Mutating a nanobody against a DUF4476 domain-containing protein

Target, a DUF4476 domain-containing protein: MKNNVTRFIFGIILLISLQTNAQTNDYKLENQFMNCVCSMFDDNGTELKKRIKNAEKELVKNEVLANTRGESYIALFKNIRTAIDGRVATFGISDYVIQSLMSSSNAKKYNACMGKMMQDAAYKDSKINKFITLSTTSGSNPKITDLTSKMLEIFEAKDFNHDFYKYLTFSLIDKYNMANKK

Starting nanobody, numbered sequentially along the chain: QLQLQESGPGLVKPSETLSLTCTVSGGSSFWDPELWSWIRQPPGKGLEWIGHILDGRSTKYNPSLENRVTISVDTSKNQFSLKLSSVTAADTAVYYCARRLLSLLGPVSPDYRGQGTLVTVSS

Folding the sequences together gives this model.
Amino acid sequence: MKNNVTRFIFGIILLISLQTNAQTNDYKLENQFMNCVCSMFDDNGTELKKRIKNAEKELVKNEVLANTRGESYIALFKNIRTAIDGRVATFGISDYVIQSLMSSSNAKKYNACMGKMMQDAAYKDSKINKFITLSTTSGSNPKITDLTSKMLEIFEAKDFNHDFYKYLTFSLIDKYNMANKK
Amino acid sequence: QLQLQESGPGLVKPSETLSLTCTVSGGSSFWDPELWSWIRQPPGKGLEWIGHILDGRSTKYNPSLENRVTISVDTSKNQFSLKLSSVTAADTAVYYCARRLLSLLGPVSPDYRGQGTLVTVSS
């Protein structure tokens, strides 16, 4: 057990506290994805994880999420424009990651890590692959309601216990708000 | 398919402002912010980074040029522009625009560079 704690700070933080055995590693690829992101940072993603937690707390405080359970995220996606227009600031999560990716050495490390994840036999039929495939066909300025409708076809309430799905949600809100700040 | 085309005057007089436009065709996704860069190569020298604009709003410039450089975007025309003021013969170079996609969801793209346009600063 302590090797799991020391081996994968990100995966251990997100899954071991919630999971009971390795065979049901339901979020293996999501852990790998978040490790690819977190490993770009000298603090191994400590600040990113803090921003994720703070964004969720702010959404609950502002009643955009009823609570931290996945059903609240589903409800948010069903009513995304009504819930966030004029009510939510940017969290600085997408920009924080994007700034790191501007470094060529970080981009190369990130790409190598993502390539390993995509070579995993489980990737082809994964929720991650389904979402990335949908996202690459969405164009540069899709309606946010079209995006969230497609996300709801892929994701389910229990998924939002994992930081990867929270990361996607808060990055979506960041991107939407940045596009509308003109 | 991504296409980048530099355009602007090939000859600029000393002390005037060099003005170039990069016209972009081809798509990106909502999740892939775009890093647009201007780069130049003076005759017989290596590539010099001039500056970039990230996601249409955040600019950064080479400190050696920052007092003379403006990079801007016209999203309605899918264009980004370089203005370099108070030019001298030292600013004679081939000027390139470049794009990199910074994907939040998958591998980032390599820089894709246009063909370049020669700008000569001369009387």

All structures and binding outcomes here are computed rather than measured.

1. Taken together, Arg100 to Asp and Leu105 to Met are predicted to disfavor binding strongly. In the starting binder's CDR3, Arg100 hydrogen-bonds to the backbone of target Met102, and Leu105 rests against target Phe131. Aspartate cannot replace arginine as a hydrogen-bond donor, and methionine is more flexible than leucine. The variant cannot be placed reliably on the target, however, and neither mutation can be singled out.

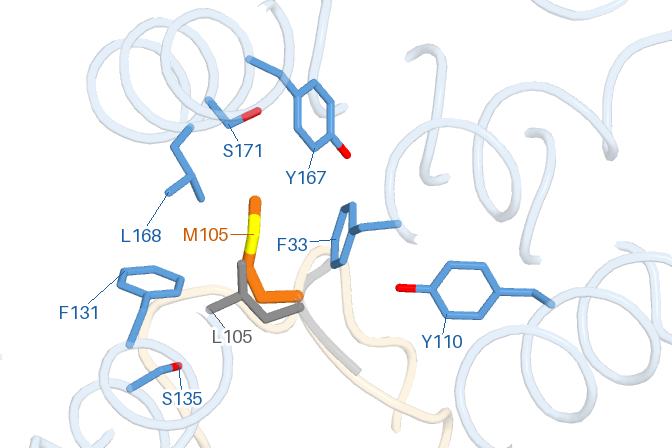
Leu105 to Met, with the old side chain gray, the new one orange, and target residues including Phe131 and Tyr167 blue. The close-ups each come from a single predicted structure, whose polar contacts are dashed; the text follows the consensus of the predictions, so the two can differ.

2. In the modelled complex, the Asp111 to Glu variant binds more favorably than the parent sequence, and it becomes the new parent. Neither acid makes steady contact with the target, so the effect is presumably indirect. Binder Trp31 gains packing with target Leu168, and binder Leu104 with target Lys175, while target Met102 loses its packing with binder His52 and its hydrogen bond from binder Arg100.

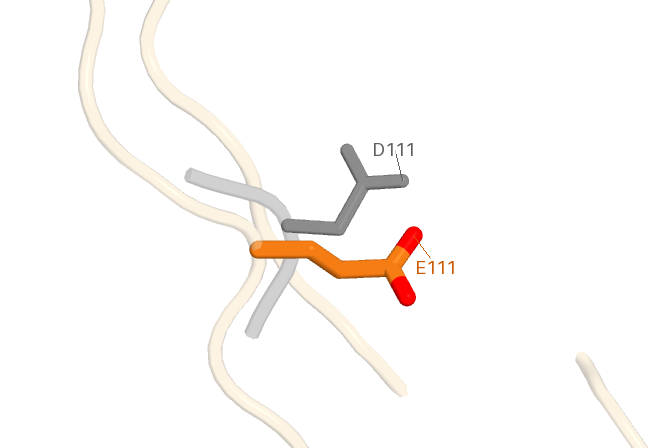
Asp111 to Glu, with no target residue near enough to draw.

3. Engineered into the parent sequence, Leu105 to Ile, Gly106 to Pro and Val108 to Ile greatly loosen predicted binding. In the parent, Leu105 meets target Phe131, the Gly106 backbone hydrogen-bonds to target Tyr110, and Val108 nestles among target Leu101, Ala107 and Tyr110. No dependable bound structure emerges for the variant. Proline's rigidity or the altered side-chain shapes may spoil the fit of this loop.

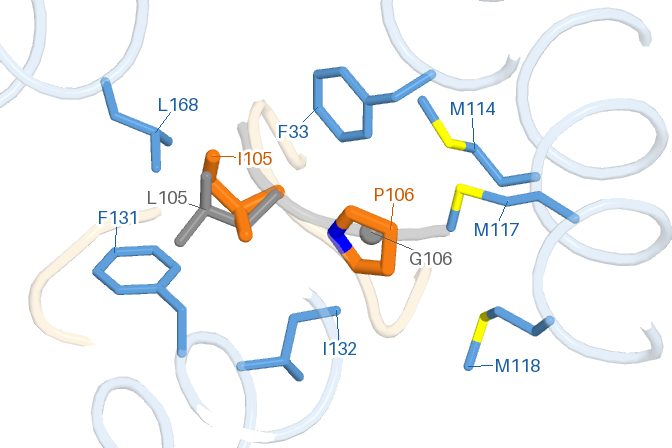
Leu105 to Ile and Gly106 to Pro, with target Met114, Phe131 and Ile132.

4. Pro33 to Tyr with Arg100 to Gln gives what is expected to be a much worse binder. The parent's Pro33, in CDR1, lies against target Ile98, while its Arg100 only grazes target Leu101, Met102 and Ala107. The variant's position is too uncertain to assign new contacts, leaving the cause unresolved.

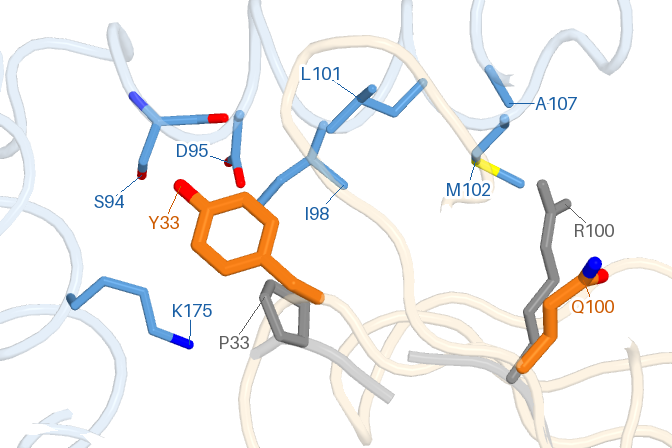
Pro33 to Tyr and Arg100 to Gln, overlaid on the parent's pose, with target Ile98, Met102 and Lys175.

5. Owing to Phe30 to Glu, the predicted complex weakens sharply. Binder Phe30 sits among target Pro142, Leu147, Leu172, Lys175 and Tyr176, and its backbone hydrogen-bonds to target Gly139 and Lys175. The variant finds no convincing placement. A likely reason is that this largely nonpolar pocket offers a carboxylate little in return for shedding its water.

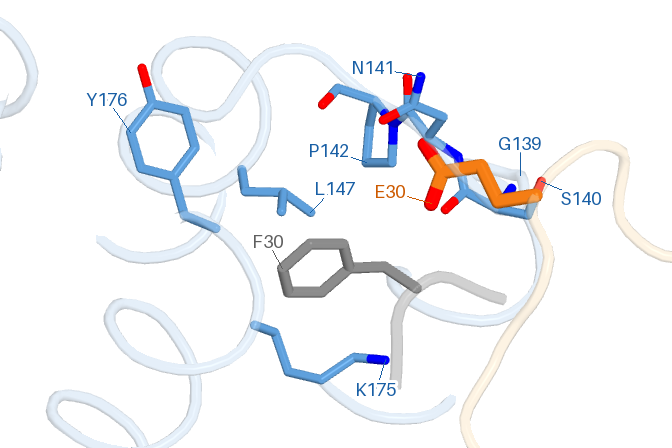
Phe30 to Glu, overlaid on the parent's pose, with target Pro142, Leu147, Lys175 and Tyr176.

6. In terms of computed binding, Pro33 to Tyr with Arg100 to Ile is a large step backward from the parent sequence. The proline that meets target Ile98 and the arginine beside target Met102 are again replaced, and again no trustworthy arrangement results. A nonpolar residue at binder position 100 thus fares poorly, as polar glutamine does, but both trials include the tyrosine and cannot separate the two sites.

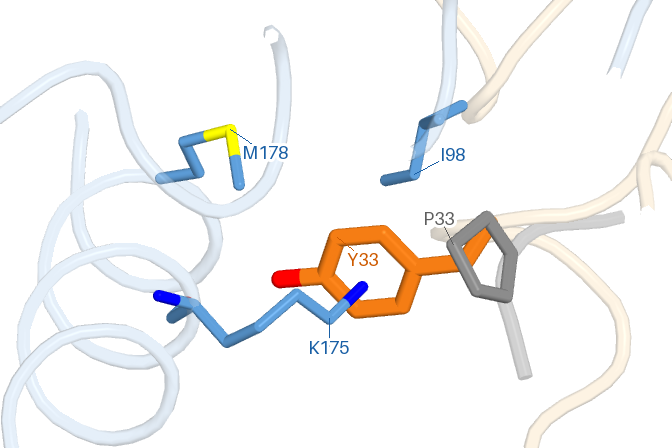
Pro33 to Tyr, overlaid on the parent's pose, with target Ile98, Lys175 and Met178.

7. Taken together, Leu102 to Pro and Glu111 to Asp appear in the model to disfavor binding heavily. Binder Leu102 brushes target Ile98, Leu101 and Met102. Proline packs against Leu101, but binder Val108 loses that same partner, and target Lys175 loses contacts with binder Phe30 and Leu104. Proline may distort CDR3, although reversing the favorable mutation at position 111 probably contributes too.

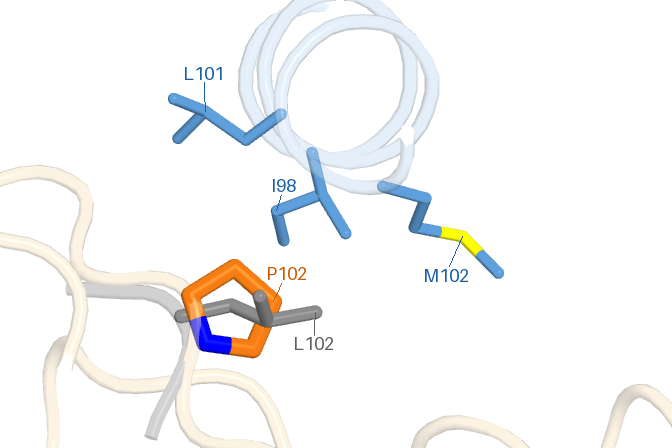
Leu102 to Pro, with target Ile98, Leu101 and Met102.

8. In the modelled complex, the Ser103 to Thr variant binds far less favorably than the parent sequence. Both side chains only skim target Leu101 and Tyr110, with threonine also approaching target Ser135, so local contacts do not explain the drop. Elsewhere, binder Phe30 loses its hydrogen bond to target Lys175, Trp31 its packing with target Leu168, and Arg57 its salt bridge with target Asp95. The branched side chain may reshape CDR3 and shift the neighboring loops.

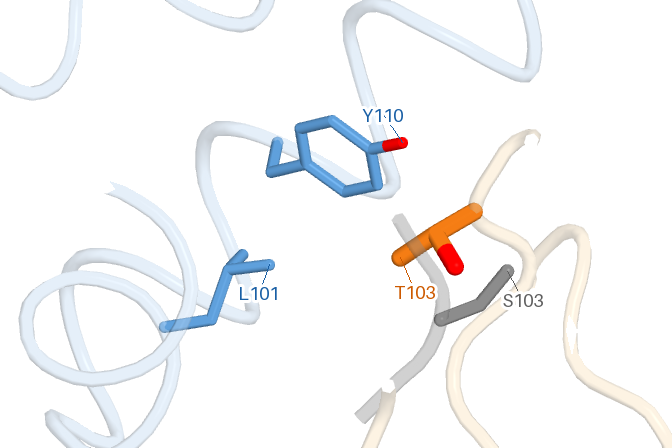
Ser103 to Thr, with target Leu101 and Tyr110.

9. Engineered into the parent sequence, Trp36 to Leu and Ser58 to Ile tighten predicted binding, and both are carried forward. Position 36 has no lasting target contact before or after, while Ile58 in CDR2 adds light contact with target Asp95 and Gln99. Binder Arg100 regains its hydrogen bond to target Met102, and binder Trp31 loses its packing with target Leu168. The gain may reflect a small resettling of the loops, attributable to neither mutation alone.

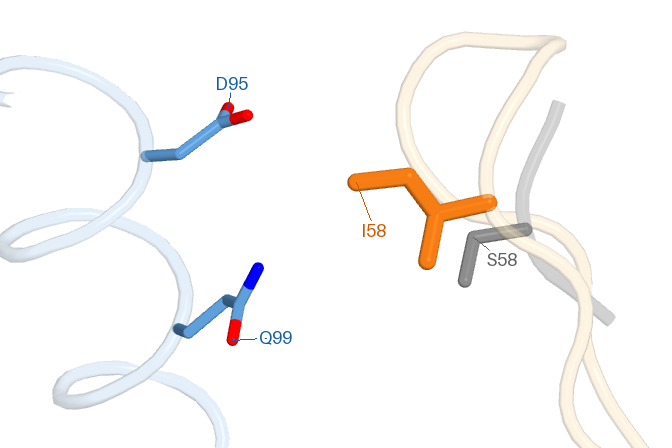
Ser58 to Ile, with target Asp95 and Gln99.

10. Combining Phe30 to Trp, Arg100 to Leu and Leu104 to Ile gives a much worse binder in the prediction. Trp30 keeps the phenylalanine's contacts, although its neighbor Trp31 loses packing with target Phe131 and Ser171. Leu100 gives up arginine's hydrogen bonds to the target backbone. Where Leu104 spans target Ser94, Val97, Ile98 and Lys175, isoleucine packs only against Val97, adding a backbone hydrogen bond to target Tyr167. Any of these losses could contribute.

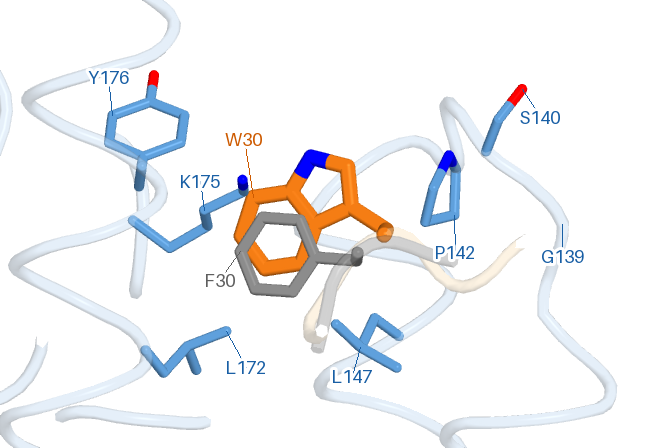
Phe30 to Trp, with target Pro142, Leu147, Leu172 and Lys175.

11. Owing to Pro33 to Tyr, Asp55 to Asn and Ile58 to Thr, the predicted complex strengthens, and all three enter the parent sequence. Tyr33 keeps proline's contact with target Ile98, extends to target Ser94, Lys175 and Met178, and hydrogen-bonds to target Ser94 and Asp95. A ring tipped with a hydroxyl plausibly suits this mixed surface, though its contribution is not isolated. Asn55 forfeits a salt bridge with target Lys175, Thr58 makes no steady contact, and binder Arg57 loses its salt bridge with target Asp95. Since tyrosine is tolerated here, trials 4 and 6 may suffer from replacing Arg100, or from their different surrounding sequence.

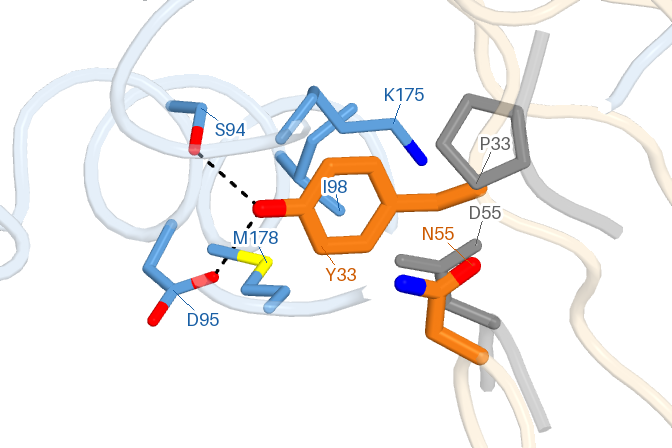
Pro33 to Tyr and Asp55 to Asn, with target Ser94, Asp95, Ile98, Lys175 and Met178.

12. As a pair, Phe30 to Tyr and Pro107 to Gly are predicted to disfavor binding strongly. Tyr30 reaches target Ile144 and Tyr176 but loses target Leu147 and the backbone hydrogen bonds to target Gly139 and Lys175, perhaps because its hydroxyl fits the pocket poorly. Gly107 abandons proline's packing against target Met114 and Met118, and the adjacent Gly106 loses its hydrogen bond to target Tyr110. Either site could account for the decline.

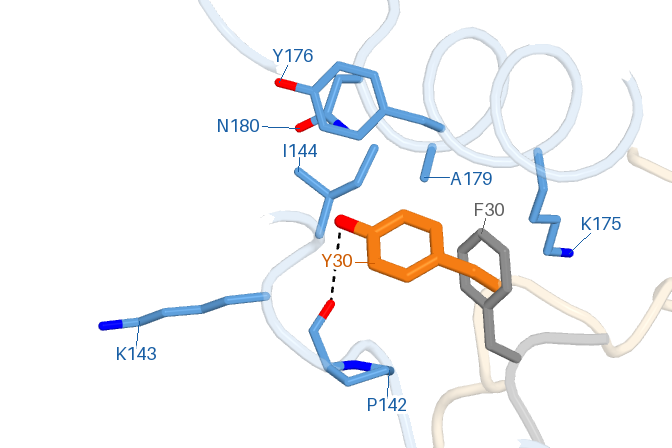
Phe30 to Tyr, with target Pro142, Ile144, Lys175 and Tyr176.

13. In the modelled complex, the Pro107 to Lys variant binds about as favorably as the parent sequence, which is retained. Lysine preserves the packing against target Met114 and Met118 and adds target Asn111. Its long hydrocarbon stem probably stands in for the proline ring, suggesting that rigidity is not essential here.

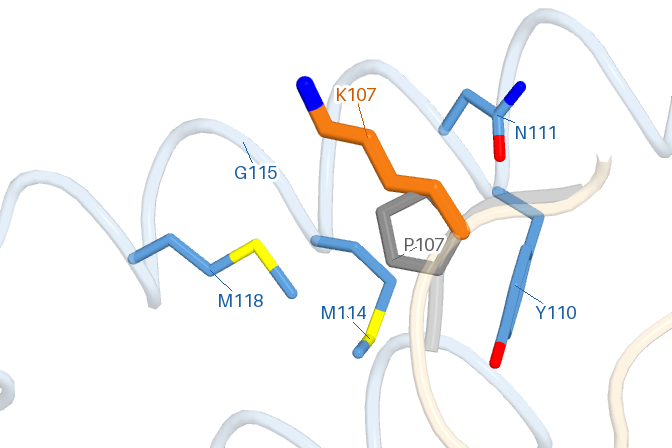
Pro107 to Lys, with target Asn111, Met114 and Met118.

14. Introduced into the parent sequence, Leu102 to Gly, Leu104 to Ile and Pro107 to Glu loosen predicted binding severely. The parent's two leucines together cover target Ser94, Val97, Ile98, Leu101 and Met102, along one helical face. The variant has no reliable bound arrangement, so the reasons are conjectural: glycine removes a packing side chain, isoleucine moves a branch point, and glutamate brings negative charge toward target Met114 and Met118.

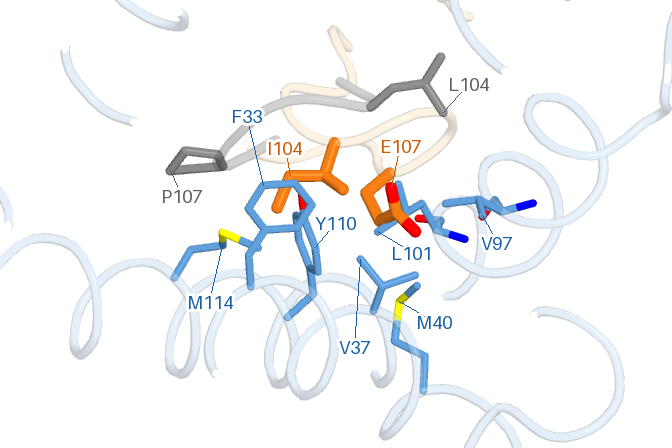
Leu104 to Ile and Pro107 to Glu, overlaid on the parent's pose, with target Val97, Leu101, Tyr110 and Met114.

15. In terms of computed binding, the combination of Phe30 to Gln, Leu104 to Tyr and Gly106 to Trp is a large step backward. Gln30 packs only against target Pro142 and loses the hydrogen bond to target Gly139. Tyr104 trades target Val97, Ile98 and Lys175 for contacts with target Ser171. Trp106 keeps the backbone hydrogen bond to target Tyr110 and reaches target Ser135 and Thr136. The new contacts, largely with polar residues, seem not to repay the lost hydrophobic packing.

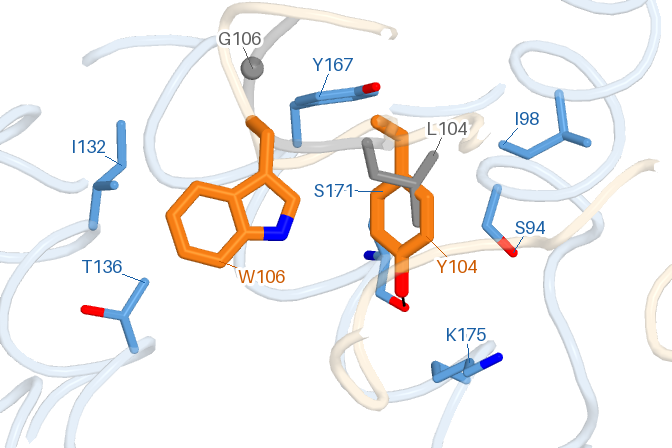
Leu104 to Tyr and Gly106 to Trp, with target Ser94, Ile98, Thr136 and Ser171.

The best design overall comes from trial 11: QLQLQESGPGLVKPSETLSLTCTVSGGSSFWDYELLSWIRQPPGKGLEWIGHILNGRTTKYNPSLENRVTISVDTSKNQFSLKLSSVTAADTAVYYCARRLLSLLGPVSPEYRGQGTLVTVSS

It differs from the start by Pro33 to Tyr, Trp36 to Leu, Asp55 to Asn, Ser58 to Thr and Asp111 to Glu. Its interface is confidently modelled, and its predicted binding is far better.

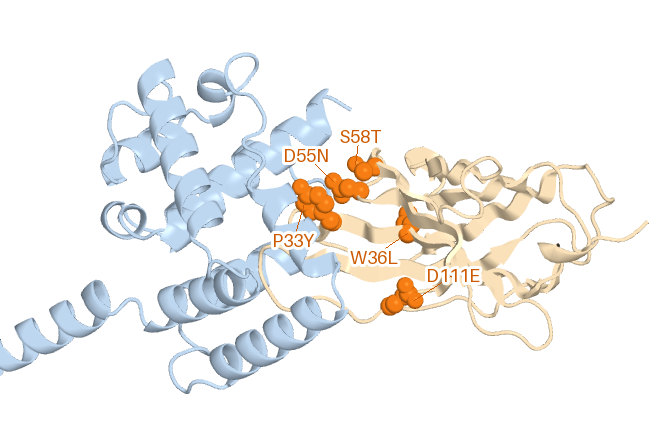
The whole final complex, with the target pale blue, the binder pale orange, and side chains that differ from the start as orange spheres.

Against this target, the predictions favor an aromatic CDR1 and an aliphatic CDR3. In CDR1, Phe30 fills the pocket of target Pro142, Leu147 and Leu172, Trp31 lies against target Phe131, Leu168 and Leu172, and Tyr33 combines packing with hydrogen bonds to target Ser94 and Asp95. In CDR3, Leu102 and Leu104 cover the helix around target Ile98, Leu105 meets target Phe131 and Ile132, and Gly106 and Val108 supply backbone hydrogen bonds to target Tyr110 and Asn111. Binder position 107 accepts proline or lysine, both offering hydrocarbon to the target's methionines. Away from direct contact, glutamate is favored over aspartate at binder position 111.

The clearest mutations to avoid, each disfavored alone, are Phe30 to Glu and Ser103 to Thr. Other replacements of binder Phe30, and those of Arg100, Gly106, Val108 or the CDR3 leucines, also fare badly in the predictions, but are tested only in combinations. The salt bridges from CDR2 appear expendable, whereas the close nonpolar fit of CDR1 and CDR3 is worth preserving.